# Designing a minibinder against a DUF2487 family protein

The target is a DUF2487 family protein from Bacillaceae.

Target sequence: MKWIYNDIDQYVQAKEYIDTAVMALVPFAFDDDESLKKYAFQSEAMYILMSQIEKQYKGRVLLLPVYHYPKQNTLESETERLNNMIDQMHEQQPFQHTLLFTFDNKWRKQQRHLNAELIWLPAPTEGDLNQVETQQILQSQANELQTLIQDQWQS

Starting binder: RRRRRRRRRALYLLRLYRSVRERIRRNGDKSGASLKFLANVQSAILEFVRDNDDDELFRLFIYFF

A model of the two together, with the target as the first chain:
């Protein structure tokens, strides 16, 4: 299920079976033009990966809206904001697993402070999402990520 | 357990590396995008091994590379 109008009716009817929330953490910045291209590419790549996870696990996963944060903010402050959101969400819907995905390895230092499981991924190279090579890279990430998530659920 | 989580993470990175490397070999990939991504995965493995100071992960890294 995705956090979109057409899926929310299905989520409400099936929410006892949806035990996992998934959220991507995506930075944005208005630095130089090259950095804008990088952030936009990685944002699209992350959404493709999250969409494949949601598609694979439709009966179990709710894909939440992307968490966008300014690149210049401290991750300590973003952790506090995320925890407030996660705690409020768990008061109404106590998901058994809340998974946060990021390409930014600086989040690894926040893992012990987050009220969710952080899954850091190697960032894809900047490329053309229409090219087969780029799609194959993302497919390789998605295949191995599915195994990682299944292992997470079995723990 | 933090150790079990670290082992799952390490195995994910190593499997991803192998998967991308085999795809490059199989397809004869000439573009720089796949090679750059493979280098990024390798860097992630090296950083992960260094940050965790785990002899088992270090031995897996040496064997794999």
């Amino acid at each position: 299920m995705k956090w979109i109008y057409n899926d929310i009716d299905q989520y409400v009817q099936a929410k006892e079976y949806i035990d996992t929330a998934v959220m991507a953490l995506v930075p944005f910045a208005f630095d130089d033009d090259e950095s804008l291209k990088k952030y936009a590419f990685q944002s699209e790549a992350m959404y493709i990966l999250m969409s494949q996870i949601e598609k694979q696990y439709k009966g179990r996963v709710l894909l939440l809206p992307v968490y966008h944060y300014p690149k210049q903010n401290t991750l300590e402050s973003e952790t506090e904001r995320l925890n407030n959101m996660i705690d409020q969400m768990h008061e109404q819907q106590p998901f058994q697993h809340t998974l946060l995905f990021t390409f930014d390895n600086k989040w690894r230092k926040q893992q012990r402070h987050l009220n969710a499981e952080l899954i850091w991924l190697p960032a894809p190279t900047e490329g053309d999402l229409n090219q087969v090579e780029t799609q194959q890279i993302l497919q390789s990430q998605a295949n191995e990520l599915q195994t990682l998530i299944q292992d997470q659920w079995q723990s | 357990r933090r150790r079990r989580r670290r082992r799952r993470r390490a195995l994910y990175l190593l499997r991803l590396y192998r998967s991308v490397r085999e795809r490059i070999r199989r397809n004869g990939d000439k573009s720089g995008a796949s090679l750059k991504f493979l280098a990024n995965v390798q860097s992630a493995i090296l950083e992960f091994v260094r940050d965790n100071d785990d002899d088992e992960l270090f031995r897996l890294f040496i064997y794999f590379f």

All structures and outcomes here come from computation, not from measurement.

## 1. N40H + E47Y

With N40H + E47Y in the binder's second helix, the modelled interaction is about as strong as in the parent, the best design to date. N40 hydrogen-bonds to the backbone of target A123, whereas H40 rests against P122 and A123. (Throughout, residues numbered above 100 are the target's, and the rest are the binder's.) Y47 gives up the hydrogen bond from E47 to N105. Neither bond appears essential, and the parent is retained.

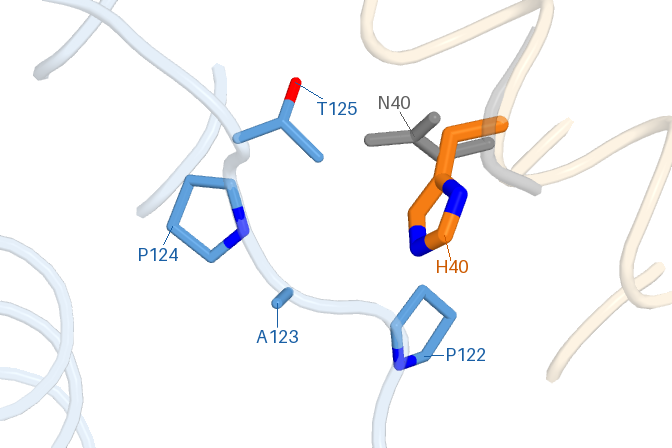
N40H beside target P122, A123, P124 and T125, with the old side chain gray, the new one orange and the target's residues blue. Each close-up shows one of several predicted models, with close polar atoms joined by dashes; some don't hold up in repeat predictions, and the text doesn't count them.

## 2. D29E + A44V

D29E + A44V makes little difference to the modelled interaction. In the binder's loop, glutamate leaves a negative charge near target E133, just as aspartate does. V44 lies against W120, as A44 does, without reaching a new partner. Neither substitution is kept.

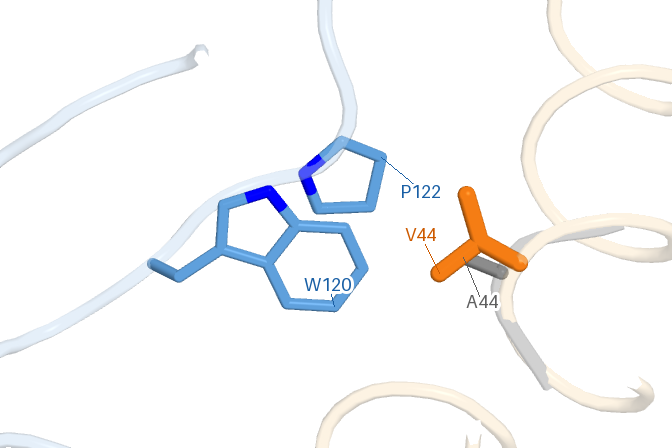
A44V near target W120 and P122.

## 3. R23S + N27F

The modelled interaction gets stronger with R23S + N27F, late in the first helix. R23 touches Q136 and hydrogen-bonds to S140; the short S23 hardly reaches either. N27 hydrogen-bonds to Q136, while F27 lays its ring against Q136 and V132. Nearby, S19 takes over the bond to S140 and V20 meets I137. Added nonpolar contact may explain the gain, though the two substitutions cannot be separated. This mutant becomes the parent.

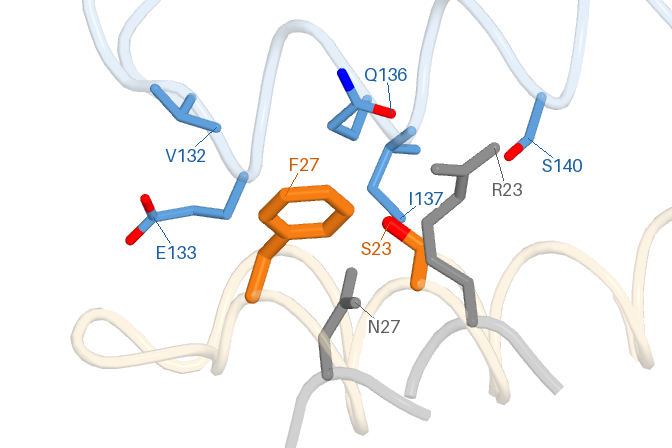
R23S + N27F with target V132, E133, Q136, I137 and S140.

## 4. Y12F + E47Q

Y12F + E47Q leaves the modelled interaction essentially level. Without the hydroxyl, the ring at position 12 keeps its contacts with L121, E144 and L148 and adds L145, a leucine-rich setting suited to phenylalanine. Neutral Q47 loses the hydrogen bond to N105 and the salt bridge to R108 that E47 makes in this parent. The effects may cancel, or both may be small. The parent stays.

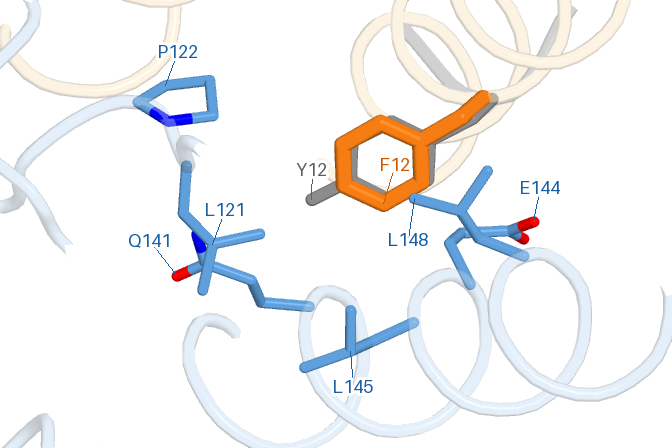
Y12F among target L121, E144, L145 and L148.

## 5. R8H + N40I

For R8H + N40I, the modelled interaction again holds steady. R8 hydrogen-bonds to the backbone of D151, and H8 also bonds to that residue, while binder R4 gains a salt bridge to it. I40 has no polar side-chain group to bond with A123 and only grazes the target. Position 40 seems tolerant, but the mutant is not carried forward.

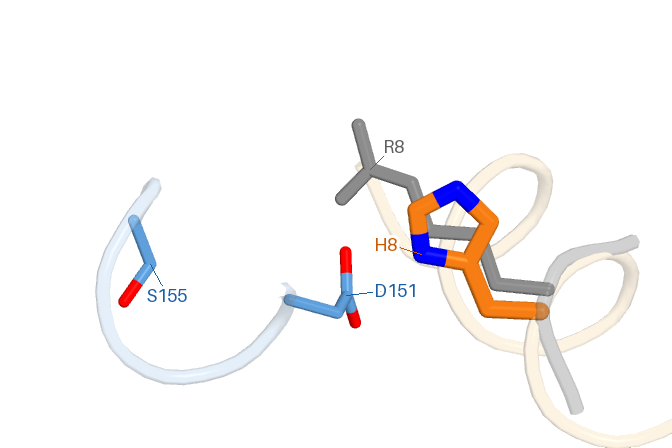
R8H near target D151 and S155.

## 6. F37M + V41E

The modelled interaction becomes much weaker with F37M + V41E, and the mutant cannot be placed reliably on the target. In the parent, F37 lies against P122, A123, P124 and I137, and V41 also covers P122. Methionine replaces a flat ring with a flexible chain, while glutamate brings charge to a nonpolar patch. Either could be responsible, and both are discarded.

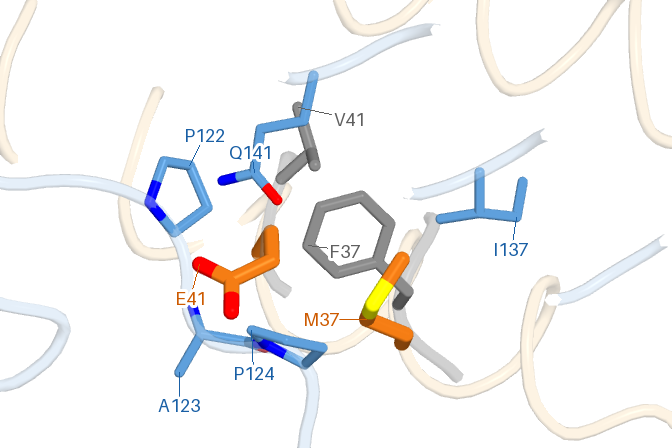
F37M + V41E laid onto the parent's pose, with target P122, A123, P124 and I137.

## 7. F27Q + F37E

F27Q + F37E sharply weakens the modelled interaction, leaving no dependable binding geometry. Glutamine removes the ring that meets V132 and Q136, and glutamate puts a carboxylate where F37 meets the prolines and I137. The starting design docks with a polar amide at position 27, so position 37 is the likelier cause. The parent stands.

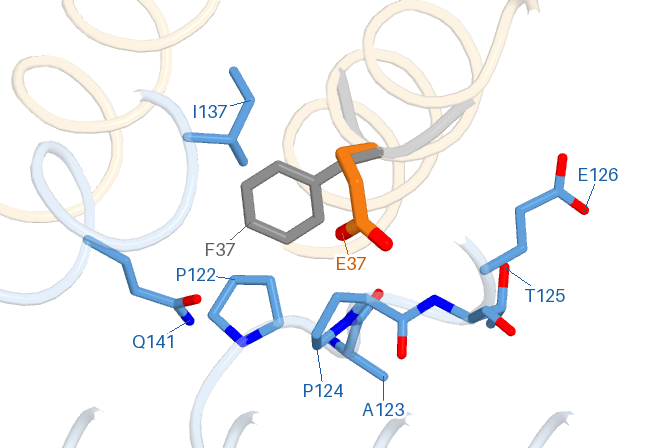
F37E laid onto the parent's pose, near target P122, A123, P124 and I137.

## 8. Y12F + A33I

Y12F + A33I yields a stronger modelled interaction. F12 again adds L145 to the contacts of Y12. At the start of the second helix, A33 touches E126, whereas the larger I33 leans against T125 and E133 and hydrogen-bonds to T125 through its backbone. Elsewhere, R5 gains a salt bridge to E117 and R8 a hydrogen bond to Q152. Y12F brought no gain in mutant 4, which points toward I33, although E47Q could have masked a benefit there. Both substitutions enter the parent.

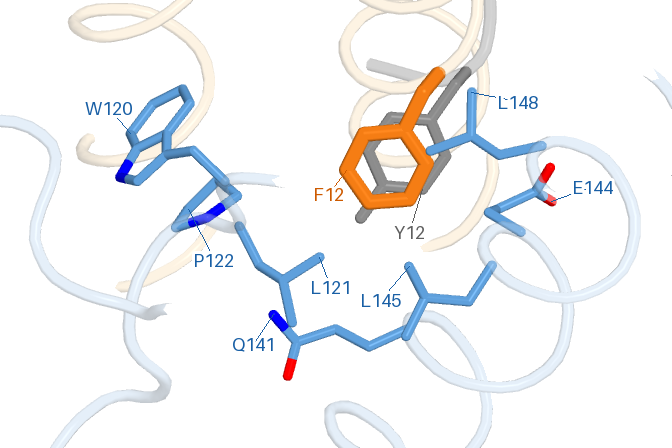
Y12F surrounded by target L121, P122, E144, L145 and L148.

## 9. F37M + E47N

With F37M + E47N, the modelled interaction is far weaker, and no trustworthy complex emerges. E47 only brushes N105 and R108 in this parent, and earlier mutants tolerate its replacement. F37, by contrast, reaches P122, A123, P124, I137 and Q141. Loss of its ring is the probable cause, suggesting that hydrophobicity alone is not enough here. The mutant is dropped.

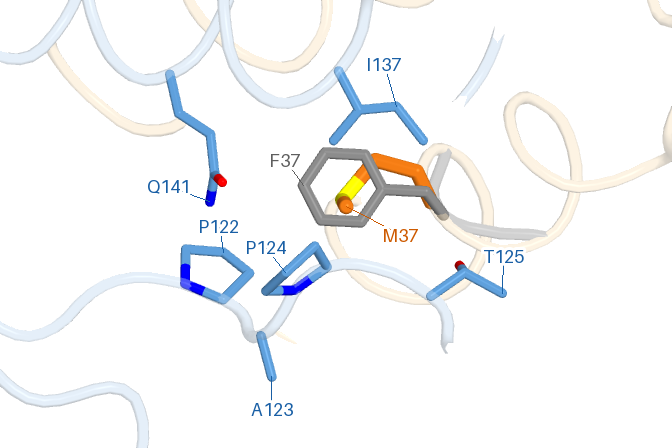
F37M laid onto the parent's pose, with target P122, P124, I137 and Q141.

## 10. R2Q + R9H

R2Q + R9H strengthens the modelled interaction. R2 scarcely reaches R112, and Q2 has no lasting target contact. R9 forms a salt bridge with E117 and a hydrogen bond to the L118 backbone; H9 instead rests against W120 and bonds to its backbone. R8 also gains contact with L148. A compact ring that can hydrogen-bond plausibly suits this target strand, though removing positive charge near R112 may help too. This mutant is the new parent.

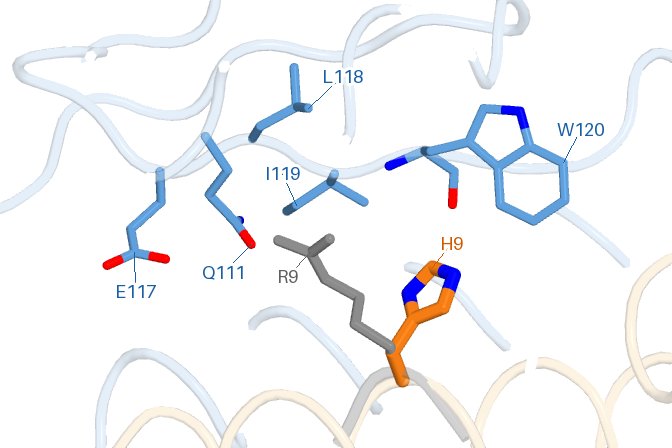
R9H alongside target E117, L118, I119 and W120.

## 11. R8D + F48A

The modelled interaction weakens greatly under R8D + F48A, and the binder's placement becomes uncertain. R8 stretches across L148, D151 and Q152, hydrogen-bonding to the last. Aspartate is shorter and may be repelled by D151, a problem that the tolerated histidine avoids. F48A also removes the ring lying against R108, so the cause remains ambiguous. Neither is adopted.

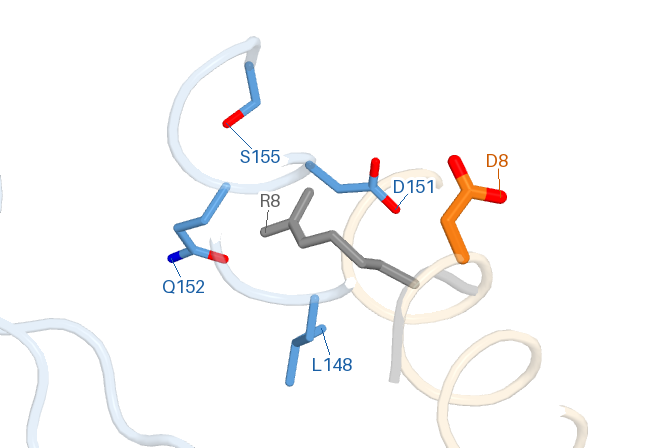
R8D laid onto the parent's pose, near target L148, D151 and Q152.

## 12. R15S + L16Y

R15S + L16Y gives a much weaker modelled interaction. R15 forms a salt bridge with E144 and touches T147, but S15 offers only a hydrogen bond to E144. L16 fits among P122, S140, Q141 and E144, of which Y16 keeps only P122 and Q141. The binder settles in a different position, perhaps because the ring is too bulky or the charge pair is gone. The parent is unchanged.

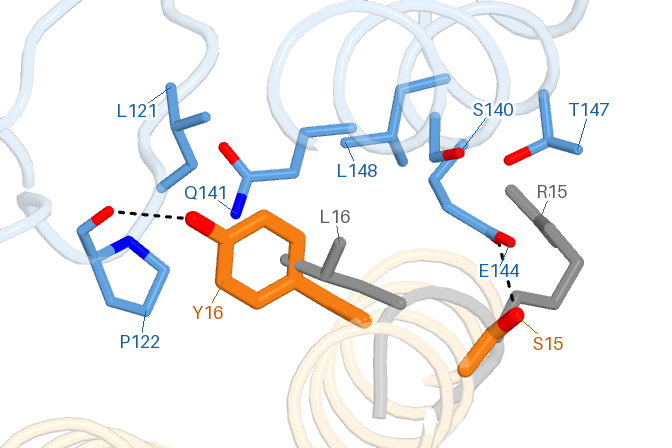
R15S + L16Y with target P122, S140, Q141, E144 and T147.

## 13. R6Q + F61L

The modelled interaction hardly changes with R6Q + F61L. Neither position 6 in the first helix nor position 61 in the third makes persistent contact with the target, before or after substitution, which fits the outcome. The parent is kept.

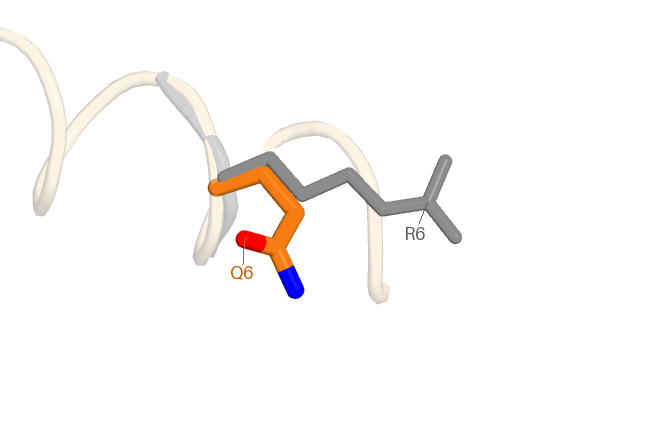
R6Q, with no target residue close enough to be drawn.

## 14. F27Y + K30R

F27Y + K30R makes the modelled interaction markedly weaker, although both substitutions are conservative. F27 rests on Q136, while Y27 hydrogen-bonds to it and leans against E133. In the loop, K30 makes a backbone hydrogen bond to E133 that R30 loses. More distant contacts, including that of L16 with S140, also disappear. These differences do not readily explain so large a drop. The mutant is set aside.

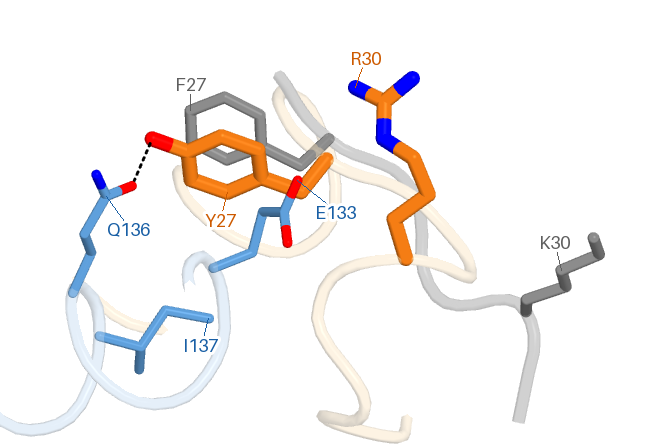
F27Y + K30R near target E133, Q136 and I137, with the parent laid onto the new pose.

## 15. L13Q + L16F

A far weaker modelled interaction follows from L13Q + L16F, with no credible docked arrangement. L13 covers W120 and P122, nonpolar surfaces that suit glutamine less well. L16 sits between P122 and the target helix bearing S140, Q141 and E144. Both mutants with an aromatic ring at position 16 fare badly, hinting at limited room, but each carries a second substitution. Both leucines stay.

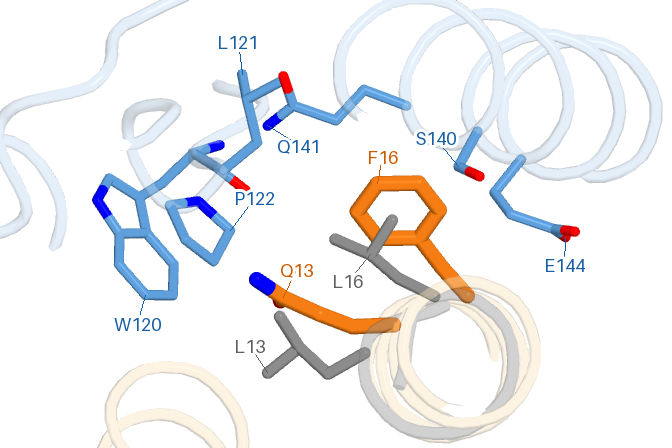
L13Q + L16F laid onto the parent's pose, with target W120, P122, S140, Q141 and E144.

## 16. F12V + V20Y

With F12V + V20Y, the modelled interaction gets substantially weaker. The small V12 loses the contacts of F12 with L121 and L145, touching E144, T147 and L148 instead. V20 only skims S140, whereas Y20 reaches I137 and hydrogen-bonds to Q141. The binder moves on the target, and these new contacts do not compensate. An underfilled site at position 12, crowding at 20, or both could be responsible. The parent remains.

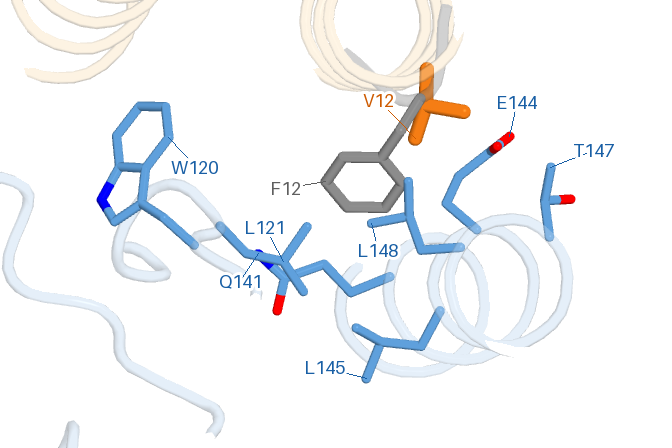
F12V among target L121, E144, L145, T147 and L148.

## 17. R15L + S31K

R15L + S31K weakens the modelled interaction. L15 still touches E144 but cannot form the salt bridge of R15, and it loses T147. In the loop, K31 gives up the backbone hydrogen bond from S31 to E133 and just brushes Q131. Either loss could contribute, though the result agrees with mutant 12 in favoring arginine opposite E144. Neither substitution is retained.

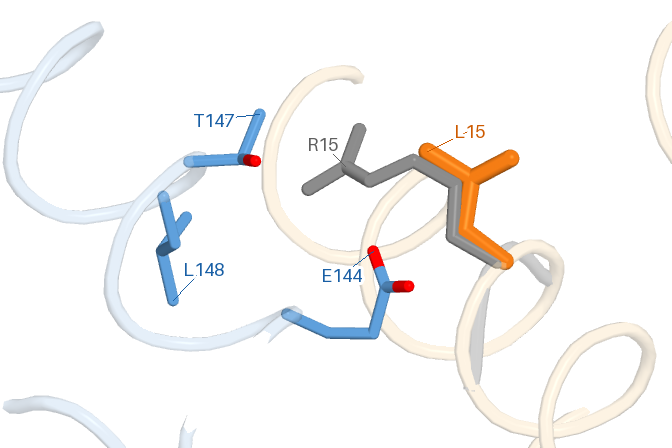
R15L facing target E144, T147 and L148.

## The final design and the target's preferences

The best design is mutant 10, which carries R2Q + R9H + Y12F + R23S + N27F + A33I. Its modelled interaction is much stronger than that of the starting binder, and its interface is predicted with confidence.

Final binder: RQRRRRRRHALFLLRLYRSVRESIRRFGDKSGISLKFLANVQSAILEFVRDNDDDELFRLFIYFF

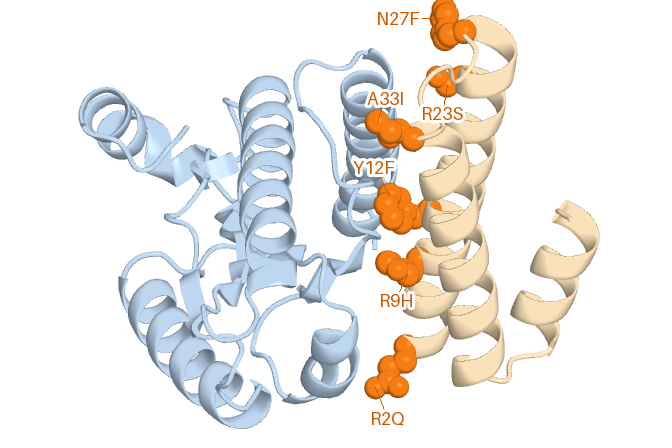
The whole final complex, with the target pale blue, the binder pale orange and the side chains that differ from the start as orange spheres.

Because every mutant carries two substitutions, preferences at single positions are inferences. The predictions favor a nonpolar core around target P122, with phenylalanine at binder position 37, leucines at 13 and 16, and valine at 41. Beside it, an aromatic ring at 12 fills the site lined by L121 and L148.

Around this core, they favor arginine at 15 opposite E144, a hydrogen-bond donor at 8 near D151 and Q152, and histidine at 9 against W120. Toward the binder's loop, the preferred combination is serine at 23, phenylalanine at 27 and isoleucine at 33, with K30 and S31 keeping their backbone bonds to E133. Positions 6, 40, 47 and 61 appear tolerant.

The changes to avoid, judging by the predictions, are replacing the ring at 37, adding negative charge at 8 or 41, placing aromatic bulk at 16 or 20, shrinking 12 or 48, making 13 polar, and removing the positive charge at 15. Even conservative changes at 27 and 30 call for caution.